Mutating a minibinder against a DUF2170 family protein

The surface covered by the binder was a patch of β-sheet and its neighbouring loops on a DUF2170 family protein from Pseudolysobacter antarcticus. The binder, 66 residues long, met it with its first helix and three strands. All structures and binding effects described here were computed, not measured.

Target sequence: MSHPWNTESLNDALIAHIAETGEALQVHLLRGAEPVIEVICPEQGGLALHMTSSGVRIFVSTVLCHADSVTDRNAFNDACLRLNPINPLSNIGLQSTPSGDLYTVFGELSARSPLISIVEEIHVLAHNALQATDALRSYIH

Starting binder: SKAKKAWKRAEKLTEKLKKKYKKQGVKPEDISGFLQPRENDTVTLYFRAGDKVHVFKVSDNKIVEQ

Modelled complex:
């Protein structure tokens, strides 16, 4: 029976996986009341992803751009929506912050996912985020 | 708003800390800051320099290291 990952147990599993396999990922636990895993992907330009687990869902995300850097929001949103159905394991979304909106690339997995599926999500999401940045560059100033 | 002021204060703190650790010789790739907004108009800043993580609770008028 698979037990759900929480953020700390997922962090421990990722560290063990990297030590065992030599996989090119760097993992740091950002400890606090609500811990967060920072995952650095050296093979994807050193992109940083942030992961948490509620015990039900694992959330993985990275920032694409601040909404204020986009001059034609309607066209940009349309482009993002068109990319989502062709991006495996990830989507572009809009996250509110107190100082404005952030476009993010994010994914969700069951907290009961096998570790190998979570590792796949990390690599695919990082790749998709870089591809999205390149494809959407003309909208971002 | 209080939340917007807290967020901007956390951003300024992040930049100040980045400058501090760069002066101490920490490479830029080993320095990061991550901001999370909270429900009570505060922001949590997770600031990493090398293997060490510093956590700050930031409000519109106060910064408290955890």
């Amino acid at each position: 029976m698979s037990h759900p990952w929480n953020t700390e147990s997922l962090n421990d599993a990722l560290i063990a996986h990297i030590a065992e396999t030599g996989e090119a990922l760097q993992v740091h636990l950002l400890r606090g009341a609500e811990p967060v895993i920072e995952v650095i992907c050296p093979e994807q330009g050193g992109l940083a992803l942030h992961m948490t687990s509620s015990g039900v869902r694992i959330f993985v995300s990275t920032v694409l751009c601040h909404a204020d850097s986009v001059t034609d929001r309607n066209a940009f949103n349309d482009a993002c929506l068109r990319l989502n159905p062709i991006n495996p394991l990830s989507n572009i979304g809009l996250q509110s912050t107190p100082s404005g909106d952030l476009y993010t690339v994010f994914g969700e997995l069951s907290a009961r996912s096998p570790l190998i599926s979570i590792v796949e999500e990390i690599h695919v999401l990082a790749h998709n985020a870089l591809q999205a940045t390149d494809a959407l560059r003309s909208y971002i100033h | 708003s209080k939340a917007k002021k807290a967020w901007k204060r956390a951003e300024k703190l992040t930049e100040k800390l980045k400058k501090k650790y760069k002066k101490q010789g920490v490479k830029p790739e080993d320095i990061s800051g991550f901001l999370q907004p909270r429900e009570n108009d505060t922001v949590t800043l997770y600031f990493r320099a090398g293997d060490k993580v510093h956590v700050f609770k930031v409000s519109d008028n106060k910064i408290v290291e955890q």

The target's sheet offered the nonpolar L30 and V36 alongside the polar H28, E38 and H50. One loop ran from R31 to E34, and another carried P98 and S99. Each mutant was built on, and compared with, the best design so far, the incumbent.

1. Once K52E was in the sequence, predicted affinity was higher. Position 52, in the binder's third strand, had no lasting contact with the target as either lysine or glutamate, although binder R48 now reached target L30. The charge reversal may have acted indirectly, by changing how neighbouring side chains settled, but the contacts gave no firm explanation. This mutant became the incumbent.

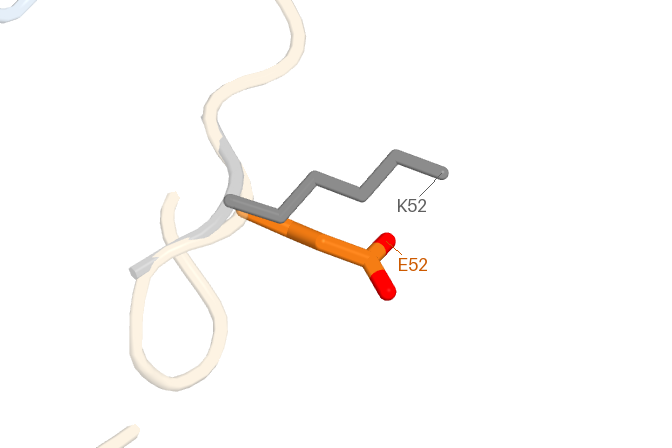
K52E, with the old side chain in gray and the new one in orange; target residues, blue in these close-ups, are too distant to be drawn here. In every panel, a dashed line is a polar contact in that particular model; a bond that most other predictions lack is treated as absent in the text.

2. When the binder took on A3N, its modelled engagement with the target was impaired. A3, near the start of the first helix, rested against target P98, and asparagine did the same. A polar amide is a poorer partner for a proline ring than a methyl group, and asparagine is less comfortable in a helix, so either could have contributed. Alanine stayed.

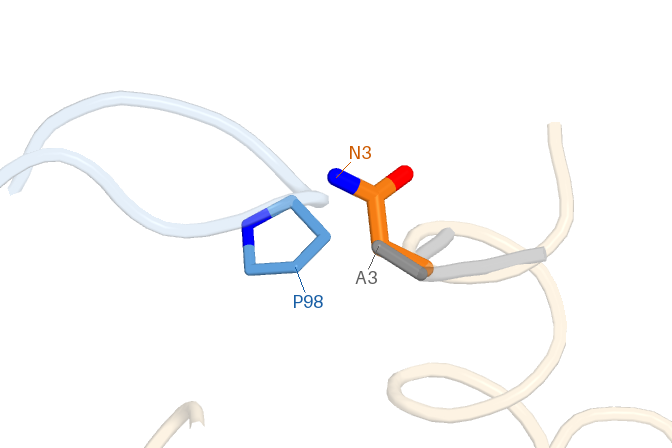
A3N beside target P98.

3. With Y46W and Q66M on the binder, computed affinity fell far below the incumbent's. Y46, in the second strand, had lain against target L30 and V36 and hydrogen-bonded to the backbone of E34, while the C-terminal Q66 only grazed target R31. The mutant could not be placed reliably on the target. A bulky indole replacing a well-connected tyrosine was the likelier cause, but the mutations were not separated, and neither was kept.

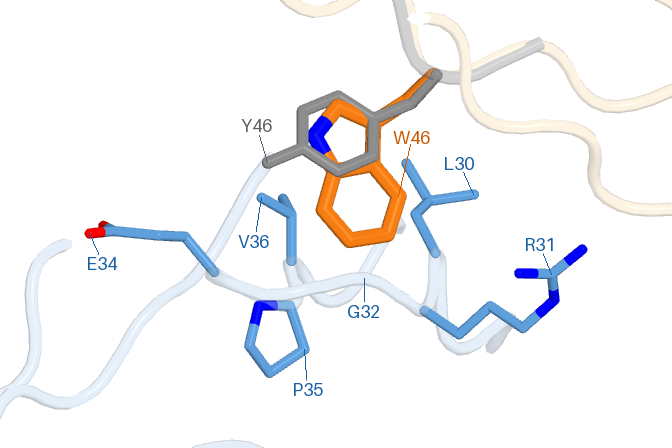
Y46W laid onto the earlier design's pose, with target L30, E34 and V36 among the residues drawn.

4. According to the prediction, K4P probably impaired recognition of the target severely. K4, in the first helix, had only brushed target P98, yet with proline there no convincing complex emerged. Proline removes the positive charge and restricts the backbone, but so light a contact did little to explain so large a loss. The mutation was dropped.

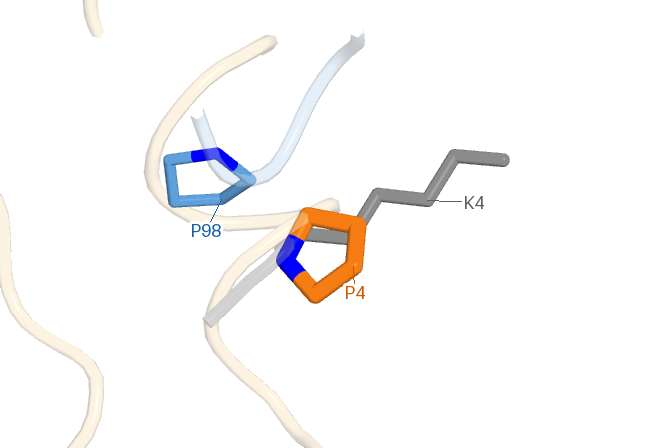
K4P near target P98.

5. For R38K, the predicted consequence for complex formation was a loss. In the incumbent, R38 of the first strand lay along target E34 and formed a salt bridge with it. Lysine did neither and merely skimmed P98, and binder W7 also lost its hydrogen bond to target S99. The charge was the same, so arginine's reach and broad guanidinium group probably mattered. Arginine was retained.

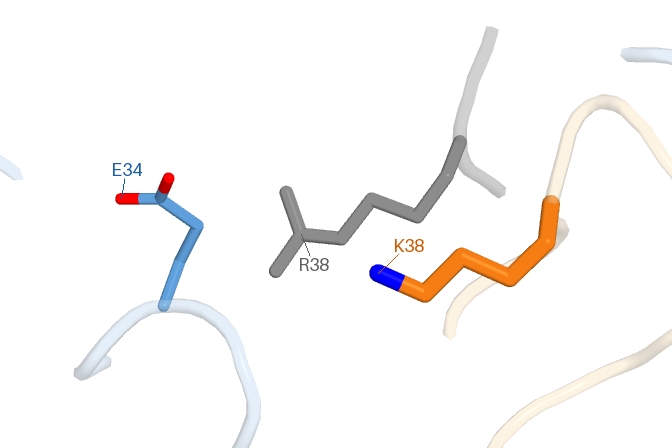
R38K with target E34.

6. Once F34Y and E39A were introduced, predicted affinity rose. In the first strand, Y34 sat against target V36 and H50 just as F34 had, and loop position 39 stayed clear of the target before and after. A hydroxyl might suit the polar surroundings of H50, and losing a glutamate might ease repulsion from target E34, but the contacts showed neither effect. Credit could not be divided, and both mutations passed into the new incumbent.

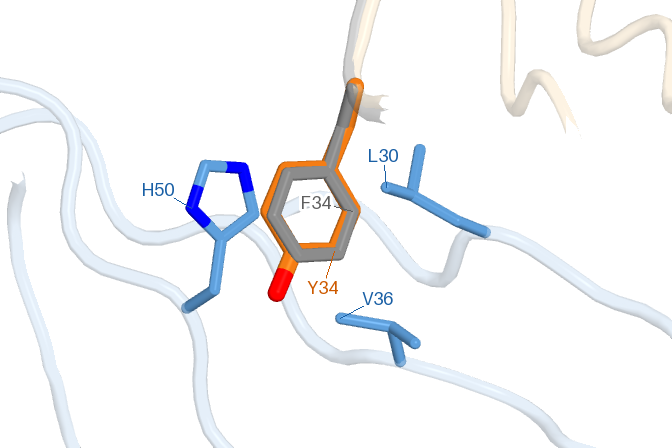
F34Y with target L30, V36 and H50.

7. With the binder carrying V53T, its engagement with the target was expected to be weaker. V53, in the third strand, touched target L30 and made a backbone hydrogen bond to R31. Threonine kept the L30 contact but the hydrogen bond disappeared, while binder V55 moved against R31. The two side chains are nearly the same shape, so the cost may have come from setting a hydroxyl beside a leucine. Valine remained.

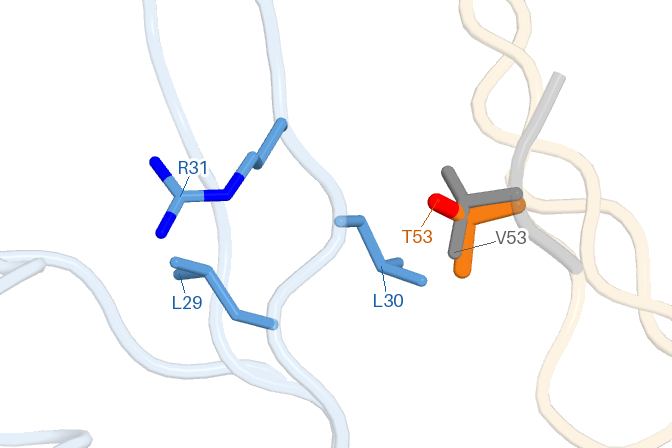
V53T with target L29, L30 and R31.

8. K57Q on the binder gave a computed affinity that roughly matched the incumbent's. Neither side chain at this third-strand position engaged the target consistently. Elsewhere, binder Q66 gained a hydrogen bond to the backbone of target A33, and binder V53 lost its backbone bond to R31. These shifts may have offset each other, or may simply have mattered little. The incumbent kept its lysine.

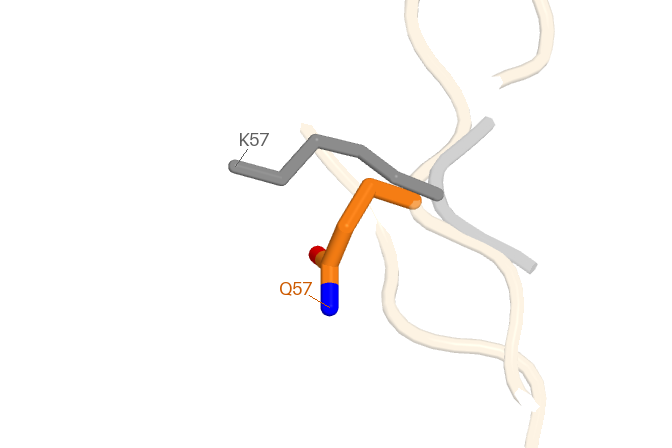
K57Q, with no target residue close enough to be drawn.

9. In the model, W7I probably did great harm to recognition of the target. W7 projected from the first helix and spread across target T97, P98 and S99, and the isoleucine mutant had no well-defined binding position. Flat aromatic rings stack well on proline. A short, branched side chain presumably could not cover the same stretch of loop, however hydrophobic it was. Tryptophan stayed.

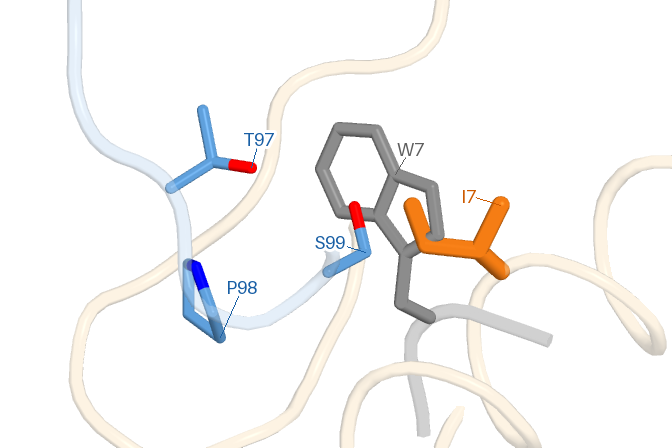
W7I with target T97, P98 and S99.

10. For S32Q together with R48P, the predicted effect on complex formation was a large loss. Both original residues had engaged target E38, S32 from the first strand by a hydrogen bond and R48 from the second by a salt bridge. R48 had also leaned on target H28 and L30. The mutant's placement was uncertain. Glutamine may have been too long, and proline both removes the charge and disrupts strand pairing, but their shares of the damage were unknown. Both were discarded.

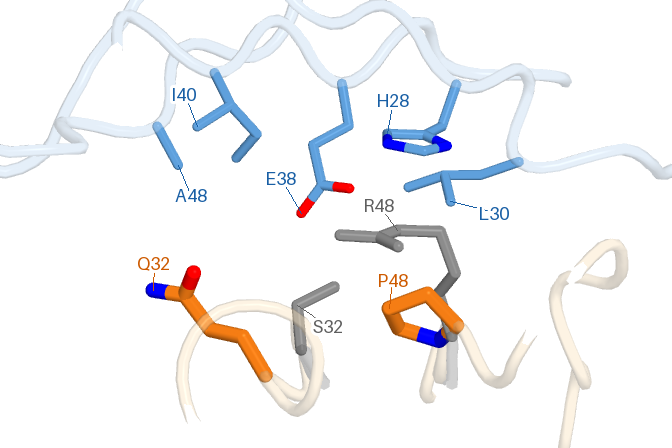
R48P and S32Q laid onto the earlier design's pose, with target H28, L30, E38 and I40 among the residues drawn.

11. Once P37L was in place, predicted affinity was much lower. Leucine, in the first strand, still met target P98 as proline had, but contacts changed across the interface. Binder W7 came away from S99, R48 from L30, and V53 lost its backbone bond to R31. New contacts from binder E11 to target S99 and from Y46 to R31 did not compensate. The compact, rigid proline probably helped set the binder's seating, and it was kept.

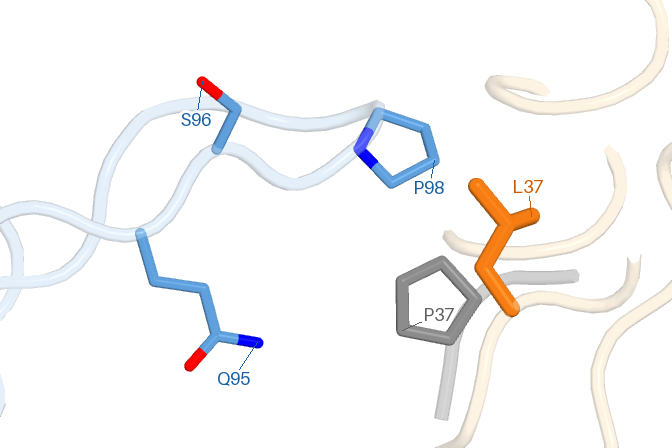
P37L with target Q95, S96 and P98.

12. When the binder acquired Y34T, its modelled engagement with the target was badly impaired. The ring of Y34 had covered target V36 and H50, and with threonine no trustworthy arrangement was found. Both phenylalanine and tyrosine had made those contacts, so the position seemed to need a large aromatic surface, which a small hydroxyl-bearing residue could not supply. Tyrosine remained.

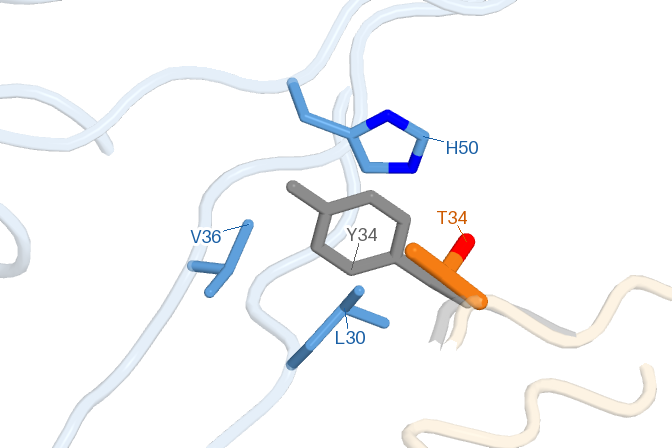
Y34T laid onto the earlier design's pose, with target L30, V36 and H50.

13. With K4A on the binder, computed affinity dropped far below the incumbent's. K4 had made glancing contact with target P98 and S99, and alanine still brushed P98. Alanine favors helices, so backbone strain could not account for the losses with both alanine and proline. Something about lysine itself, perhaps its charge or length, seemed to count, though the contacts did not reveal what. It was left in place.

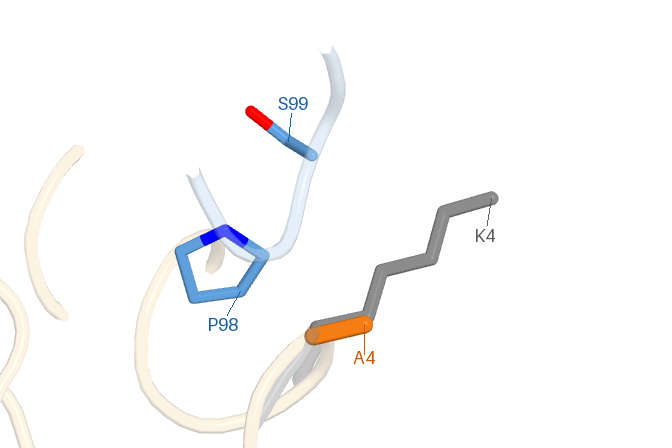
K4A near target P98 and S99.

14. By prediction, V55L probably weakened recognition of the target greatly. V55, in the third strand, had been only just within reach of target R31, and the leucine mutant settled into no dependable complex. Leucine is longer and lacks the β-branching that favors strands, so it may have crowded the target's loop or unsettled the binder's own sheet. It was not adopted.

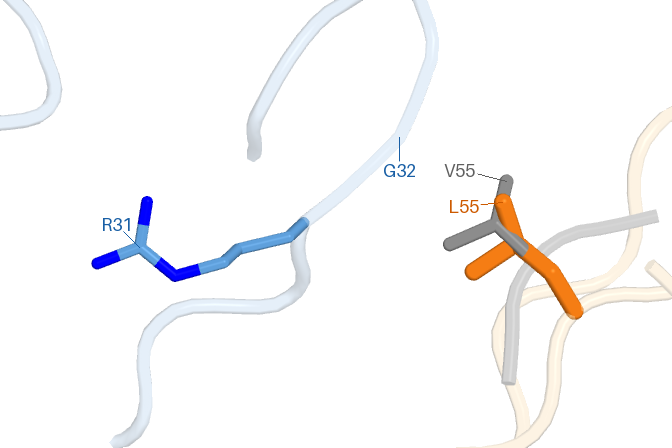
V55L with target R31 and G32.

15. For Y46F, the computed outcome for complex formation was a heavy loss. The ring that had lain against target L30 and V36 was preserved and only the hydroxyl removed, yet the binder could no longer be positioned with any certainty. This pointed to the hydrogen bond with the backbone of target E34 as a key anchor, since phenylalanine has no side-chain group to make it. Tyrosine stayed.

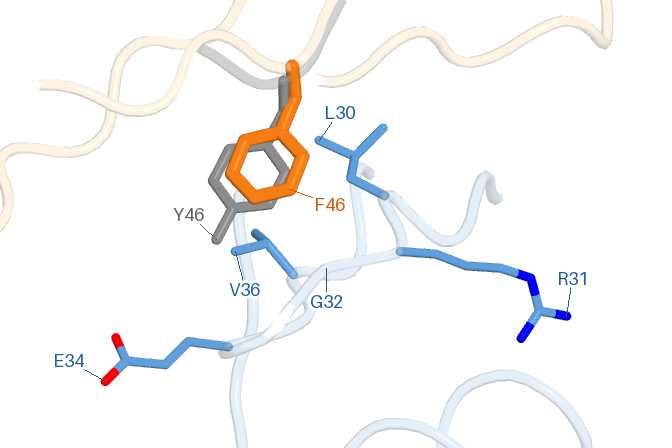
Y46F with target L30, E34, V36 and nearby loop residues.

16. Once Y46E and V55I were both present, predicted affinity was far lower. No credible complex remained. Glutamate gave up the tyrosine's ring and hydroxyl and brought a negative charge toward target L30, V36 and the acidic E34. Isoleucine added bulk where valine had grazed target R31. Given the Y46F result, losing tyrosine could have sufficed, so isoleucine's own effect was unknown. Neither was carried forward.

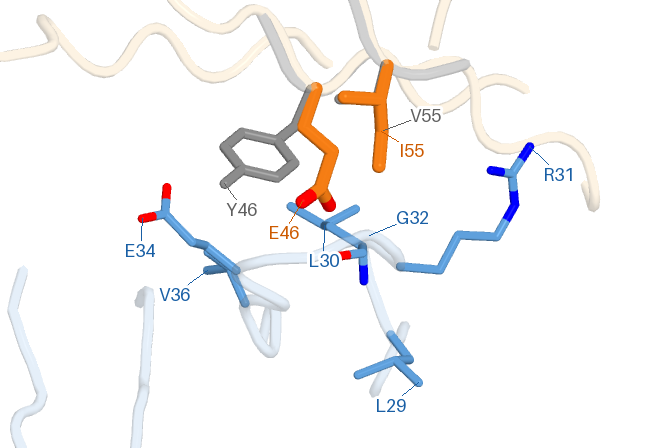
Y46E and V55I laid onto the earlier design's pose, with target L30, R31, E34 and V36 among the residues drawn.

17. When the binder took on V55T, its predicted engagement with the target was enhanced. Where valine had scarcely reached target R31, threonine lay against it and hydrogen-bonded to its backbone. Binder R38 also regained its packing against target E34. Unlike leucine, threonine kept valine's size and branching, and its hydroxyl probably suited the loop's exposed backbone. The same substitution had fared worse at position 53, where the neighbour was a leucine. This mutant became the incumbent.

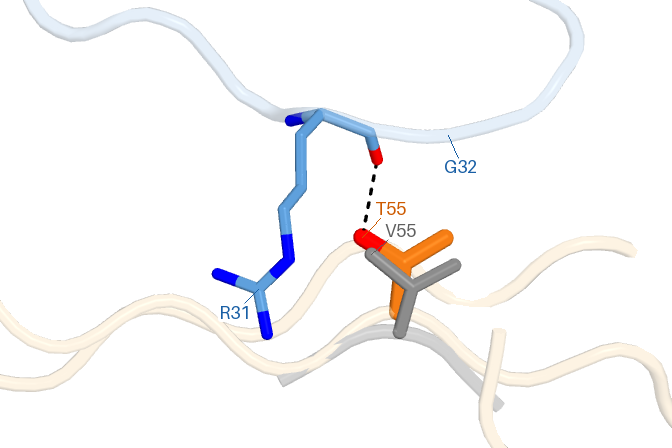
V55T with target R31 and G32.

The best design overall carried F34Y, E39A, K52E and V55T. It was predicted to bind far better than the starting binder, with a confidently modelled interface.

Final binder: SKAKKAWKRAEKLTEKLKKKYKKQGVKPEDISGYLQPRANDTVTLYFRAGDEVHTFKVSDNKIVEQ

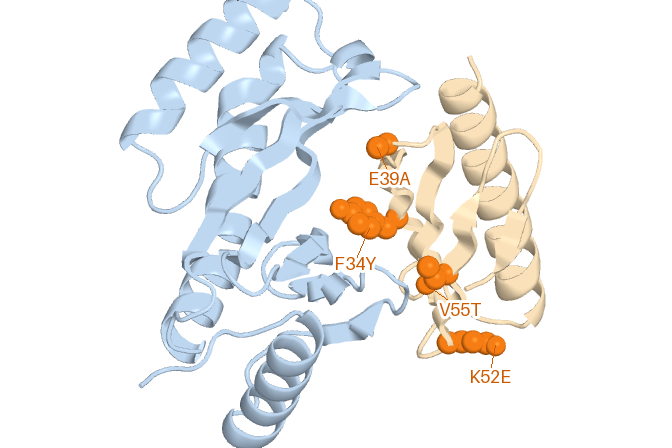
The whole final complex, with the target in pale blue, the binder in pale orange and the side chains that differ from the start as orange spheres.

On the target's sheet, the predictions favored aromatic and nonpolar cover: tyrosine at binder position 46 over L30 and V36, with its hydroxyl available to the E34 backbone, an aromatic ring at 34 over V36 and H50, and valine at 53 against L30. The acidic side chains were best met by arginines, binder R48 at target E38 and binder R38 at target E34, with binder S32 also bonding to E38, although positions 32 and 48 were only changed together. Beside target R31, the predictions preferred a small, branched hydrogen-bonding residue, threonine, at 55.

At the target's P98 loop, they favored tryptophan at binder position 7, alanine at 3 and proline at 37, and lysine at 4 despite its slight contact. Away from the interface, glutamate at 52 was favored and glutamine at 57 tolerated. The changes to avoid, on these predictions, were shrinking the aromatics at 7 and 34, removing the hydroxyl at 46, placing polar groups at 3 or 53, exchanging R38 for lysine, replacing K4, and putting leucine at 37 or 55.